# A nanobody against a bacterial helix-turn-helix protein

Our target was a bacterial helix-turn-helix type 11 domain-containing protein: MTRRSQRAFFRKIYLAWLIDNGRHNLRTLQEKTGMPRRTLQDSLKDLEDIGIRCIFEQSNGERNNCGLYRVMDWGPIRRSWVRSNLLLLKEELEQ

We started from this nanobody, numbered sequentially along its chain: QVQLVESGGGLVQAGGSLKVSCAASGRDIGEYRMAWFRQAPGKEREFVSGITTVGKTYYADSVKGRFTISRDNTKNTVSLQMDSLKPEDTAVYYCAALVAIFGSIRDPDNLDYWGQGTQVTVSS

The predicted pose of the binder on its target:
């Protein structure tokens, strides 16, 4: 695995971790990640490439269409490994 | 959300030392990547030093070996120890914070919060 491919994989893992461990909509994820809106939306869709199912749960009947992202299934990714290796992920992702 | 206030600037002779500090309020400074930038008259703001949430440090080539960045989580401060100061180090020094995990700390356009700056003047 190339360093570029590893960072792309770690980015997806960290994105899923943020969602699973917080209350996030698109705006708060943009704030946490620094990703442009389009790029973030693509990255959320691309989580399925590594087997992670993530949905946006809307608040019903509201004028503002409020909602939050949720990770429904981590697929082949072991959640405990992610938790134990958060420092490794940050070290690789922070430049 | 977080407010940054620099202190410790002043007038110092060439070859001397000075420590500038940045106090954060409102949030835990350990949650941010932190950087020092400086701006001399007529020049653009330039990166000086940075420290990541995991403690990795970065320095501009012009200050490497002379400046040391550190963070004190108990005082919620980040500091820049400046040794062997030169007249060309004269500038307003700014503390800055980056919330986002992606993006380079060296690019001033990526920084989310800025202090008001502290003047450092190095006389020849």
């Amino acid at each position: 695995m190339t360093r570029r491919s590893q960072r792309a994989f770690f980015r997806k893992i960290y994105l899923a971790w943020l969602i699973d461990n917080g209350r996030h909509n698109l705006r708060t994820l943009q704030e946490k990640t620094g990703m442009p809106r389009r790029t973030l939306q693509d990255s959320l869709k691309d989580l399925e490439d590594i087997g992670i199912r993530c949905i946006f749960e809307q608040s019903n009947g509201e004028r503002n269409n409020c909602g939050l992202y949720r990770v429904m299934d981590w697929g082949p990714i072991r959640r405990s490994w992610v938790r134990s290796n958060l420092l490794l992920l940050k070290e690789e992702l922070e430049q | 959300q977080v407010q940054l206030v620099e202190s410790g600037g002043g007038l110092v002779q060439a070859g001397g030392s000075l420590k500038v500090s940045c106090a954060a309020s409102g949030r835990d400074i350990g949650e941010y990547r932190m950087a020092w930038f400086r701006q001399a008259p007529g020049k653009e703001r330039e990166f000086v030093s940075g420290i990541t949430t995991v403690g990795k440090t970065y320095y501009a080539d012009s200050v490497k070996g002379r400046f040391t960045i550190s963070r004190d989580n108990t005082k919620n401060t980040v500091s820049l120890q400046m040794d062997s100061l030169k007249p060309e180090d004269t500038a307003v020094y700014y503390c800055a914070a980056l919330v986002a995990i992606f993006g380079s700390i060296r690019d001033p356009d990526n920084l989310d919060y800025w202090g008001q700056g502290t003047q450092v003047t190095v006389s020849s």

Let's look at the site. On the target, it brought together helical residues Arg11 and Tyr14, a stretch from Glu31 to Met35 where a helix gave way to a loop, and the C-terminal segment from Leu87 to Gln95. The binder's CDR1 and CDR2 met that C-terminal segment, while CDR3 reached all three regions. Every structure and every change in binding here was computed, not measured.

## The CDR3 flanks and CDR2

We begin with mutant S104I, whose predicted binding was preserved. Ser104, in the binder's CDR3, had only grazed the target's Gln95, whereas isoleucine packed against it. Extra contact with a chain end, which is often mobile, may be worth little. We kept the starting design.

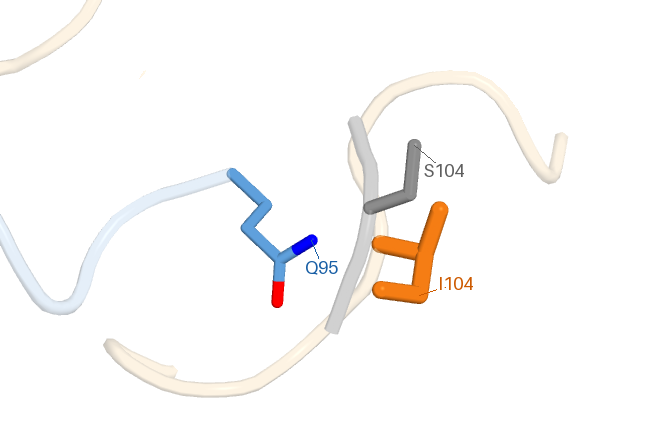
S104I beside the target's Gln95, with the old side chain gray, the new one orange and target residues blue. The close-ups each come from a single predicted structure, whose polar contacts are dashed; the description keeps to bonds found in a majority of the models.

Against the target, the V54K+V99Y form was predicted to perform worse than the starting design. The binder's Val54, in CDR2, had packed against the target's Lys90 and Glu91, and Val99, in CDR3, had lightly brushed the target's Glu31 and Lys32. Neither larger replacement could be placed reliably, so we couldn't assign the blame. Both were dropped.

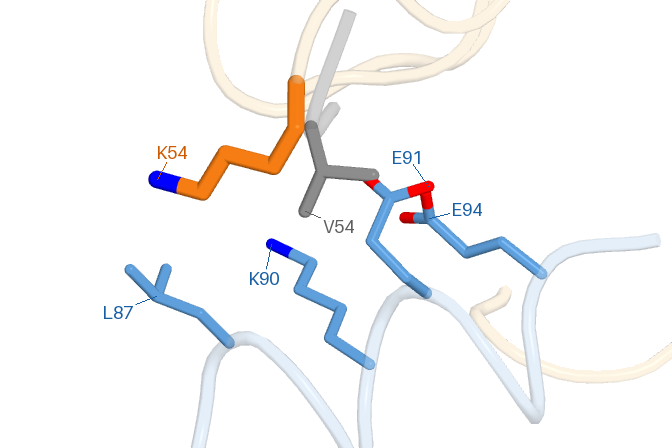
V54K with the target's Leu87, Lys90, Glu91 and Glu94.

Introducing V99L gave us a predicted improvement in binding. Where valine had hardly reached the target's Glu31, leucine packed against it. Even a charged side chain has a nonpolar stem, and leucine's extra reach plausibly took advantage of that. This became the best design so far.

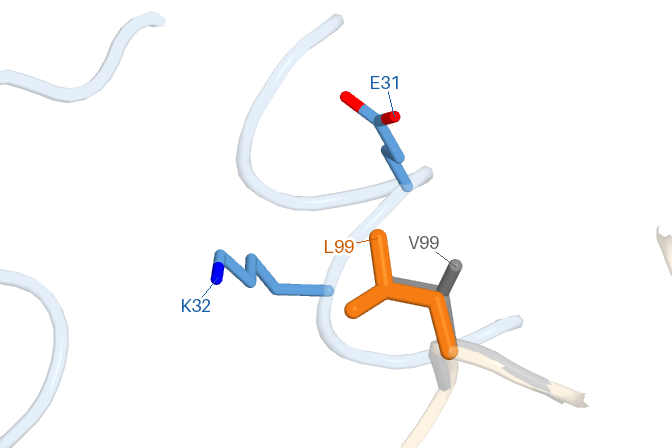
V99L beside the target's Glu31 and Lys32.

For the G103K variant, binding to the target probably improved, and by a wide margin. Gly103, in CDR3, had made only glancing contact with the target's Gln95. Lysine instead lay against the target's Gly34, although the binder's Ala100 lost its packing on Thr33. Glycine leaves its backbone exposed, so covering Gly34 may have supplied the gain. We carried G103K forward with V99L.

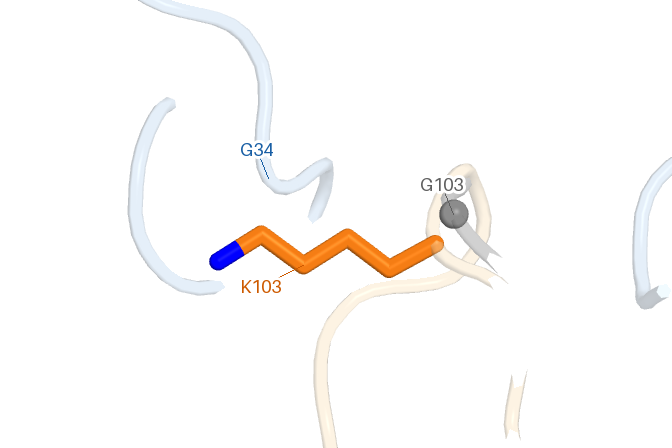
G103K beside the target's Gly34.

Once V54Y was introduced, the binder was predicted to hold the target much more loosely. Val54 had been nestled against the target's Leu87, Lys90 and Glu91, and with tyrosine no dependable pose emerged. A large ring may simply not fit against that helix, and valine stayed.

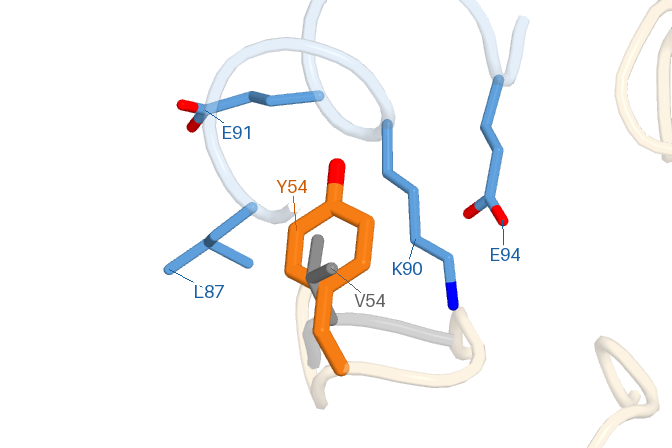
V54Y with the target's Leu87, Lys90, Glu91 and Glu94.

## Around the target's Lys32, Thr33 and Leu93

Under E31N, predicted binding to the target was far worse. This is the binder's own Glu31, in CDR1, which had formed a salt bridge with the target's Lys32. Asparagine, shorter and neutral, made no lasting contact, so the loss of charge, reach or both probably mattered. We kept glutamate.

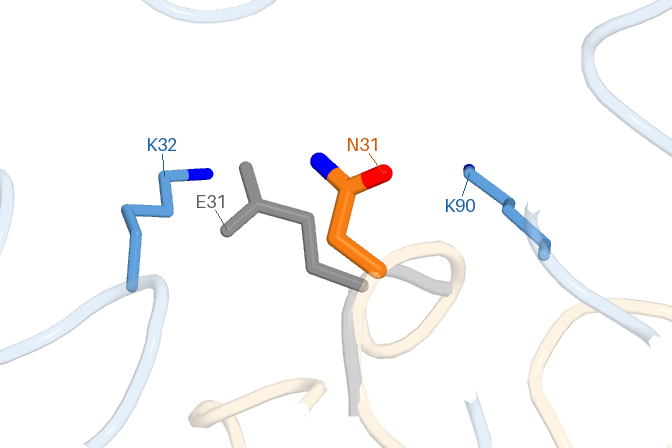
E31N with the target's Lys32 and Lys90.

In mutant T53Y+I101V, predicted binding was sharply diminished. Thr53, in CDR2, had packed on the target's Glu94 and hydrogen-bonded to it through backbone and side chain. Ile101, in CDR3, had packed against the target's Tyr14, Lys90, Leu93 and Glu94, with a backbone hydrogen bond to Lys32. The modelled pose became uncertain, and this variant alone couldn't tell us which edit was responsible. Neither was kept.

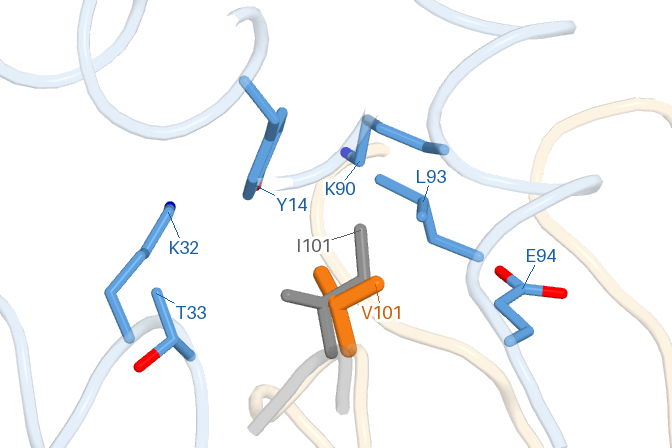
I101V among the target's Tyr14, Lys32, Thr33, Lys90, Leu93 and Glu94.

The F102T form was expected to perform worse than the best design so far. Phe102, in CDR3, had packed among the target's Arg11, Thr33, Met35 and Leu93, its backbone hydrogen-bonded to that of Thr33. Threonine kept that bond and added another to the same backbone, but gave up the packing. Elsewhere in the binder, Ile101 gained contact with Thr33, and Thr53 lost its backbone bond to Glu94. A new hydrogen bond apparently couldn't replace a buried hydrophobic group, so phenylalanine stayed.

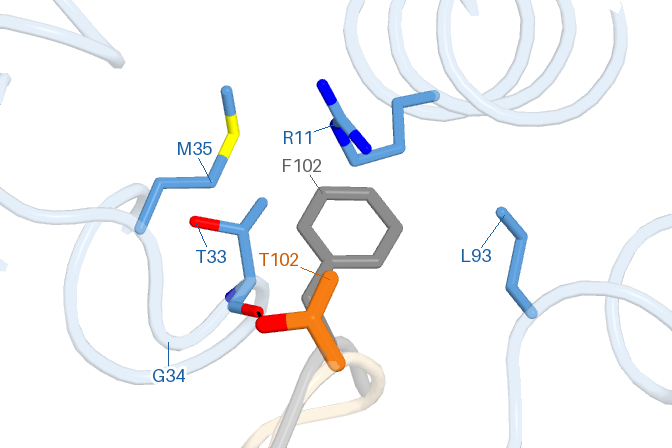
F102T with the target's Arg11, Thr33, Gly34, Met35 and Leu93.

Introducing F102L+K103T produced no appreciable shift in predicted binding. Leucine kept phenylalanine's packing partners and backbone bond, and threonine covered the target's Gly34 as lysine had. The binder's Tyr58 also picked up the target's Gln95, and Ile101 picked up Thr33. This suggested that neither the ring nor the positive charge was essential, although the two edits could have offset each other. The best design so far was unchanged.

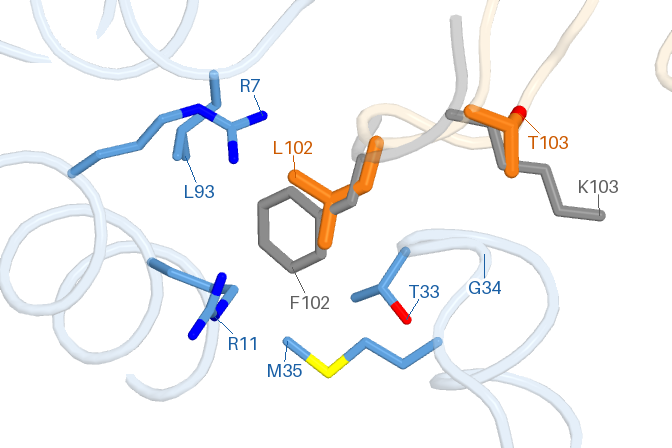
F102L+K103T with the target's Arg7, Arg11, Thr33, Gly34, Met35 and Leu93.

For the I101R variant, binding probably deteriorated severely. Isoleucine had been tucked against the target's Tyr14 and Leu93, while arginine gave no trustworthy pose. A long, charged side chain presumably suited that partly hydrophobic spot poorly, especially near the target's Lys90. We retained isoleucine.

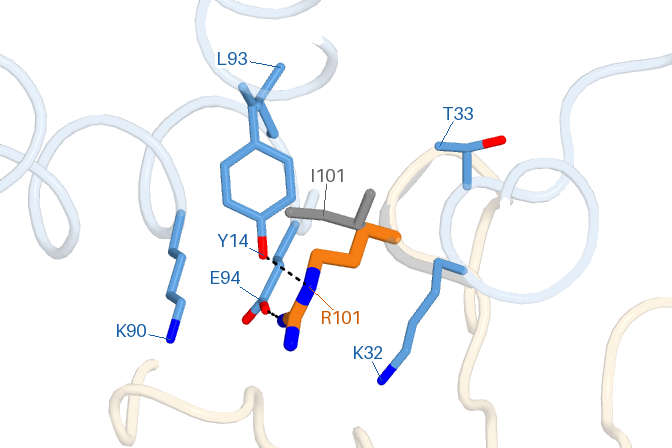
I101R among the target's Tyr14, Lys32, Thr33, Lys90, Leu93 and Glu94.

With E31Q in place, the binder was predicted to bind more loosely. Its salt bridge to the target's Lys32 became a neutral hydrogen bond. Notice that glutamine, which matches glutamate in length, cost less than asparagine had. Reach apparently preserved part of the interaction, but the charge mattered too, and glutamate stayed.

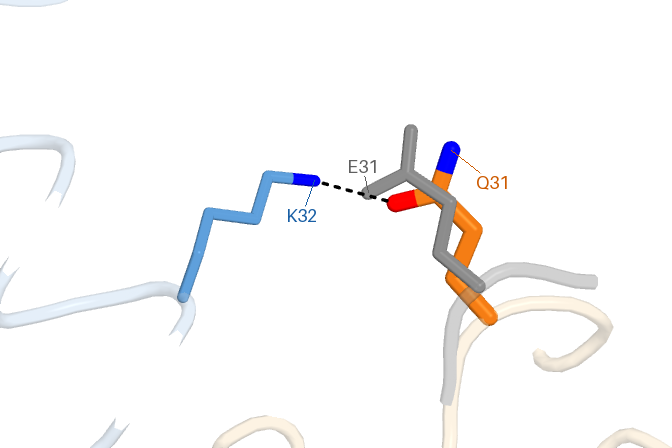
E31Q beside the target's Lys32.

Under T53R+F102W, computed binding was much worse. The binder's Thr53 had gripped the target's Glu94, and Phe102 had filled the space by Met35 and Leu93. With both enlarged, the binder couldn't be positioned with confidence. Crowding was plausible at either place, but we couldn't separate the two, and both edits were discarded.

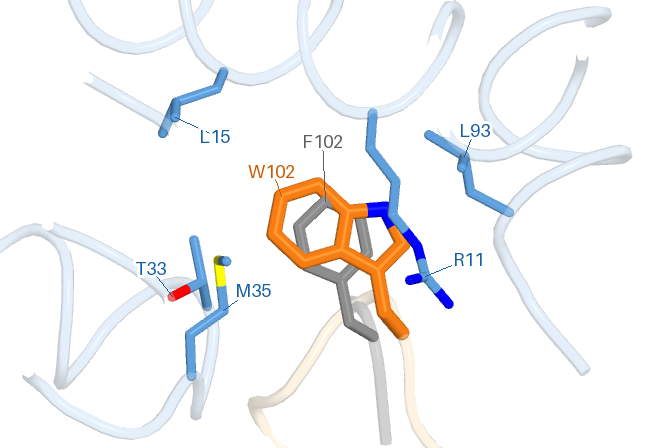
F102W with the target's Arg11, Leu15, Thr33, Met35 and Leu93.

Mutant F102D showed greatly diminished predicted binding. Aspartate only skimmed the target's Arg11, Met35 and Leu93, and the backbone bond to Thr33 disappeared. Its neighbors shifted too: the binder's Leu99 and Ala100 met Gly34 and Thr53 bonded to Lys90, but Leu99 and Ile101 lost their hold on Lys32, and Ile101 left Glu94. Even with Arg11 nearby, this pocket seemed to favor hydrophobic bulk over negative charge. We kept phenylalanine.

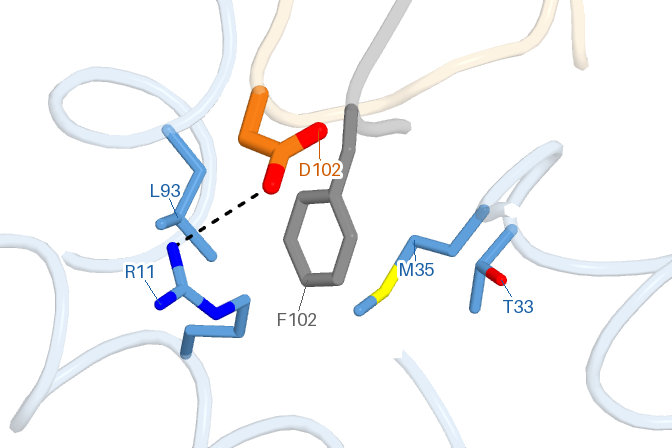
F102D with the target's Arg11, Thr33, Met35 and Leu93.

## Around the target's Glu94 and Gln95

The T53Y form was predicted to perform far worse than the best design so far. Threonine had hydrogen-bonded closely to the target's Glu94, and tyrosine left no convincing pose, perhaps because its ring holds the hydroxyl too far out. This edit alone could therefore account for the T53Y+I101V result, leaving the effect of I101V unknown. Threonine stayed.

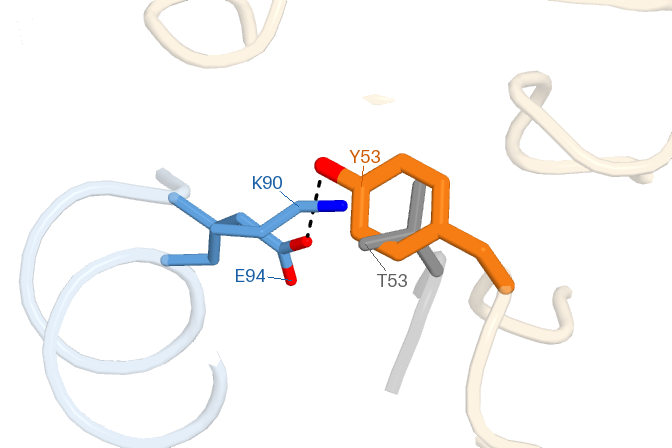
T53Y with the target's Lys90 and Glu94.

Introducing S104P+L111Y brought an improvement in predicted binding. Both positions are in CDR3. Proline, like serine, only grazed the target's Gln95, and residue 111 made no steady target contact before or after, so their own contacts didn't explain the gain. Elsewhere, the binder's Arg33 gained a hydrogen bond to the backbone of Glu94, Tyr58 packed on Gln95, and Phe102 reached Tyr14. A change in loop shape or stiffness might have been responsible, but neither edit was tested alone. We carried both forward.

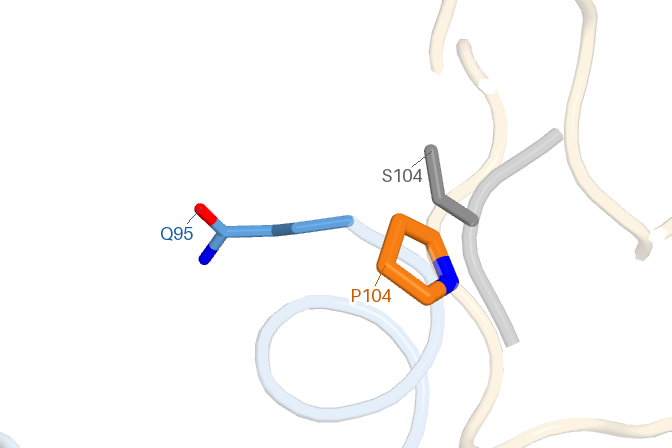
S104P beside the target's Gln95.

For the R33K variant, binding probably deteriorated. The binder's Arg33, in CDR1, had packed on the target's Glu94 and hydrogen-bonded to its backbone. Lysine kept the packing but lost the bond. The binder's Val54 gained contact with Glu91, while Tyr58 lost Gln95. Since the charge was unchanged, arginine's reach and hydrogen-bonding geometry likely made the difference, and we kept it.

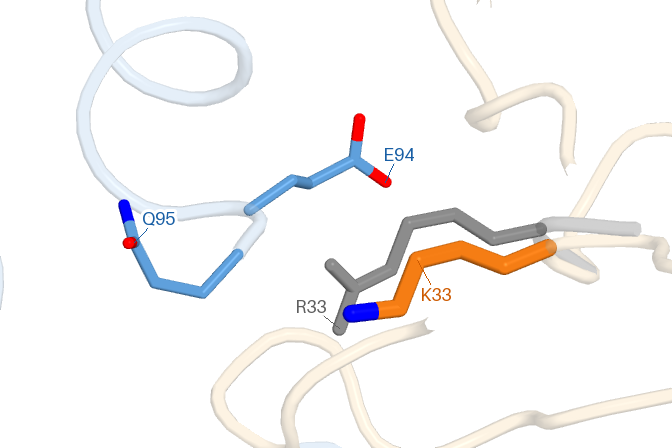
R33K with the target's Glu94 and Gln95.

## The whole interface

The best design overall carried V99L+G103K+S104P+L111Y, all in CDR3: QVQLVESGGGLVQAGGSLKVSCAASGRDIGEYRMAWFRQAPGKEREFVSGITTVGKTYYADSVKGRFTISRDNTKNTVSLQMDSLKPEDTAVYYCAALLAIFKPIRDPDNYDYWGQGTQVTVSS

Its predicted binding was far better than that of the starting design, and the modelled interface was moderately confident.

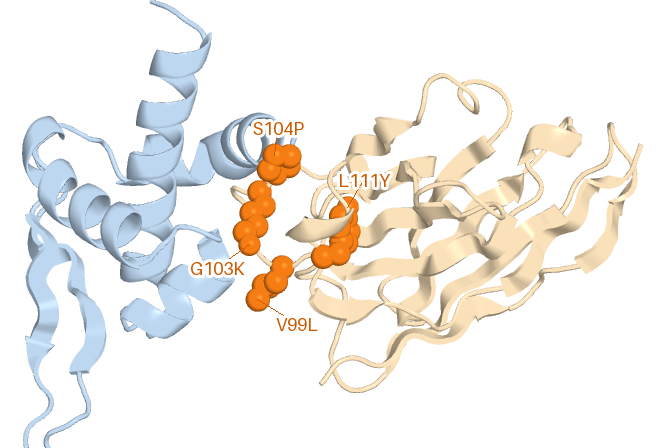
The whole final complex, with the target pale blue, the binder pale orange and the side chains that differ from the start as orange spheres.

So what does this target want from a binder? The predictions favored a hydrophobic core in CDR3: Ile101 against the target's Tyr14 and Leu93, and phenylalanine, or possibly leucine, at 102 against Arg11, Met35 and Leu93. Their backbones bonded to the target's Lys32 and Thr33. Beside them, the favored choices were leucine at 99 to reach the target's Glu31 and a side chain at 103 to cover Gly34, with Pro104 and Tyr111 supported only as a pair.

Around that core, the predictions favored the binder's Glu31 for the salt bridge to Lys32, Arg33 and Thr53 for hydrogen bonds to Glu94, and a compact valine at 54. They argued against bulky rings at 53 or 54, arginine at 101, small polar or acidic side chains at 102, and even conservative swaps that sacrifice the charge at 31 or the hydrogen bond at 33.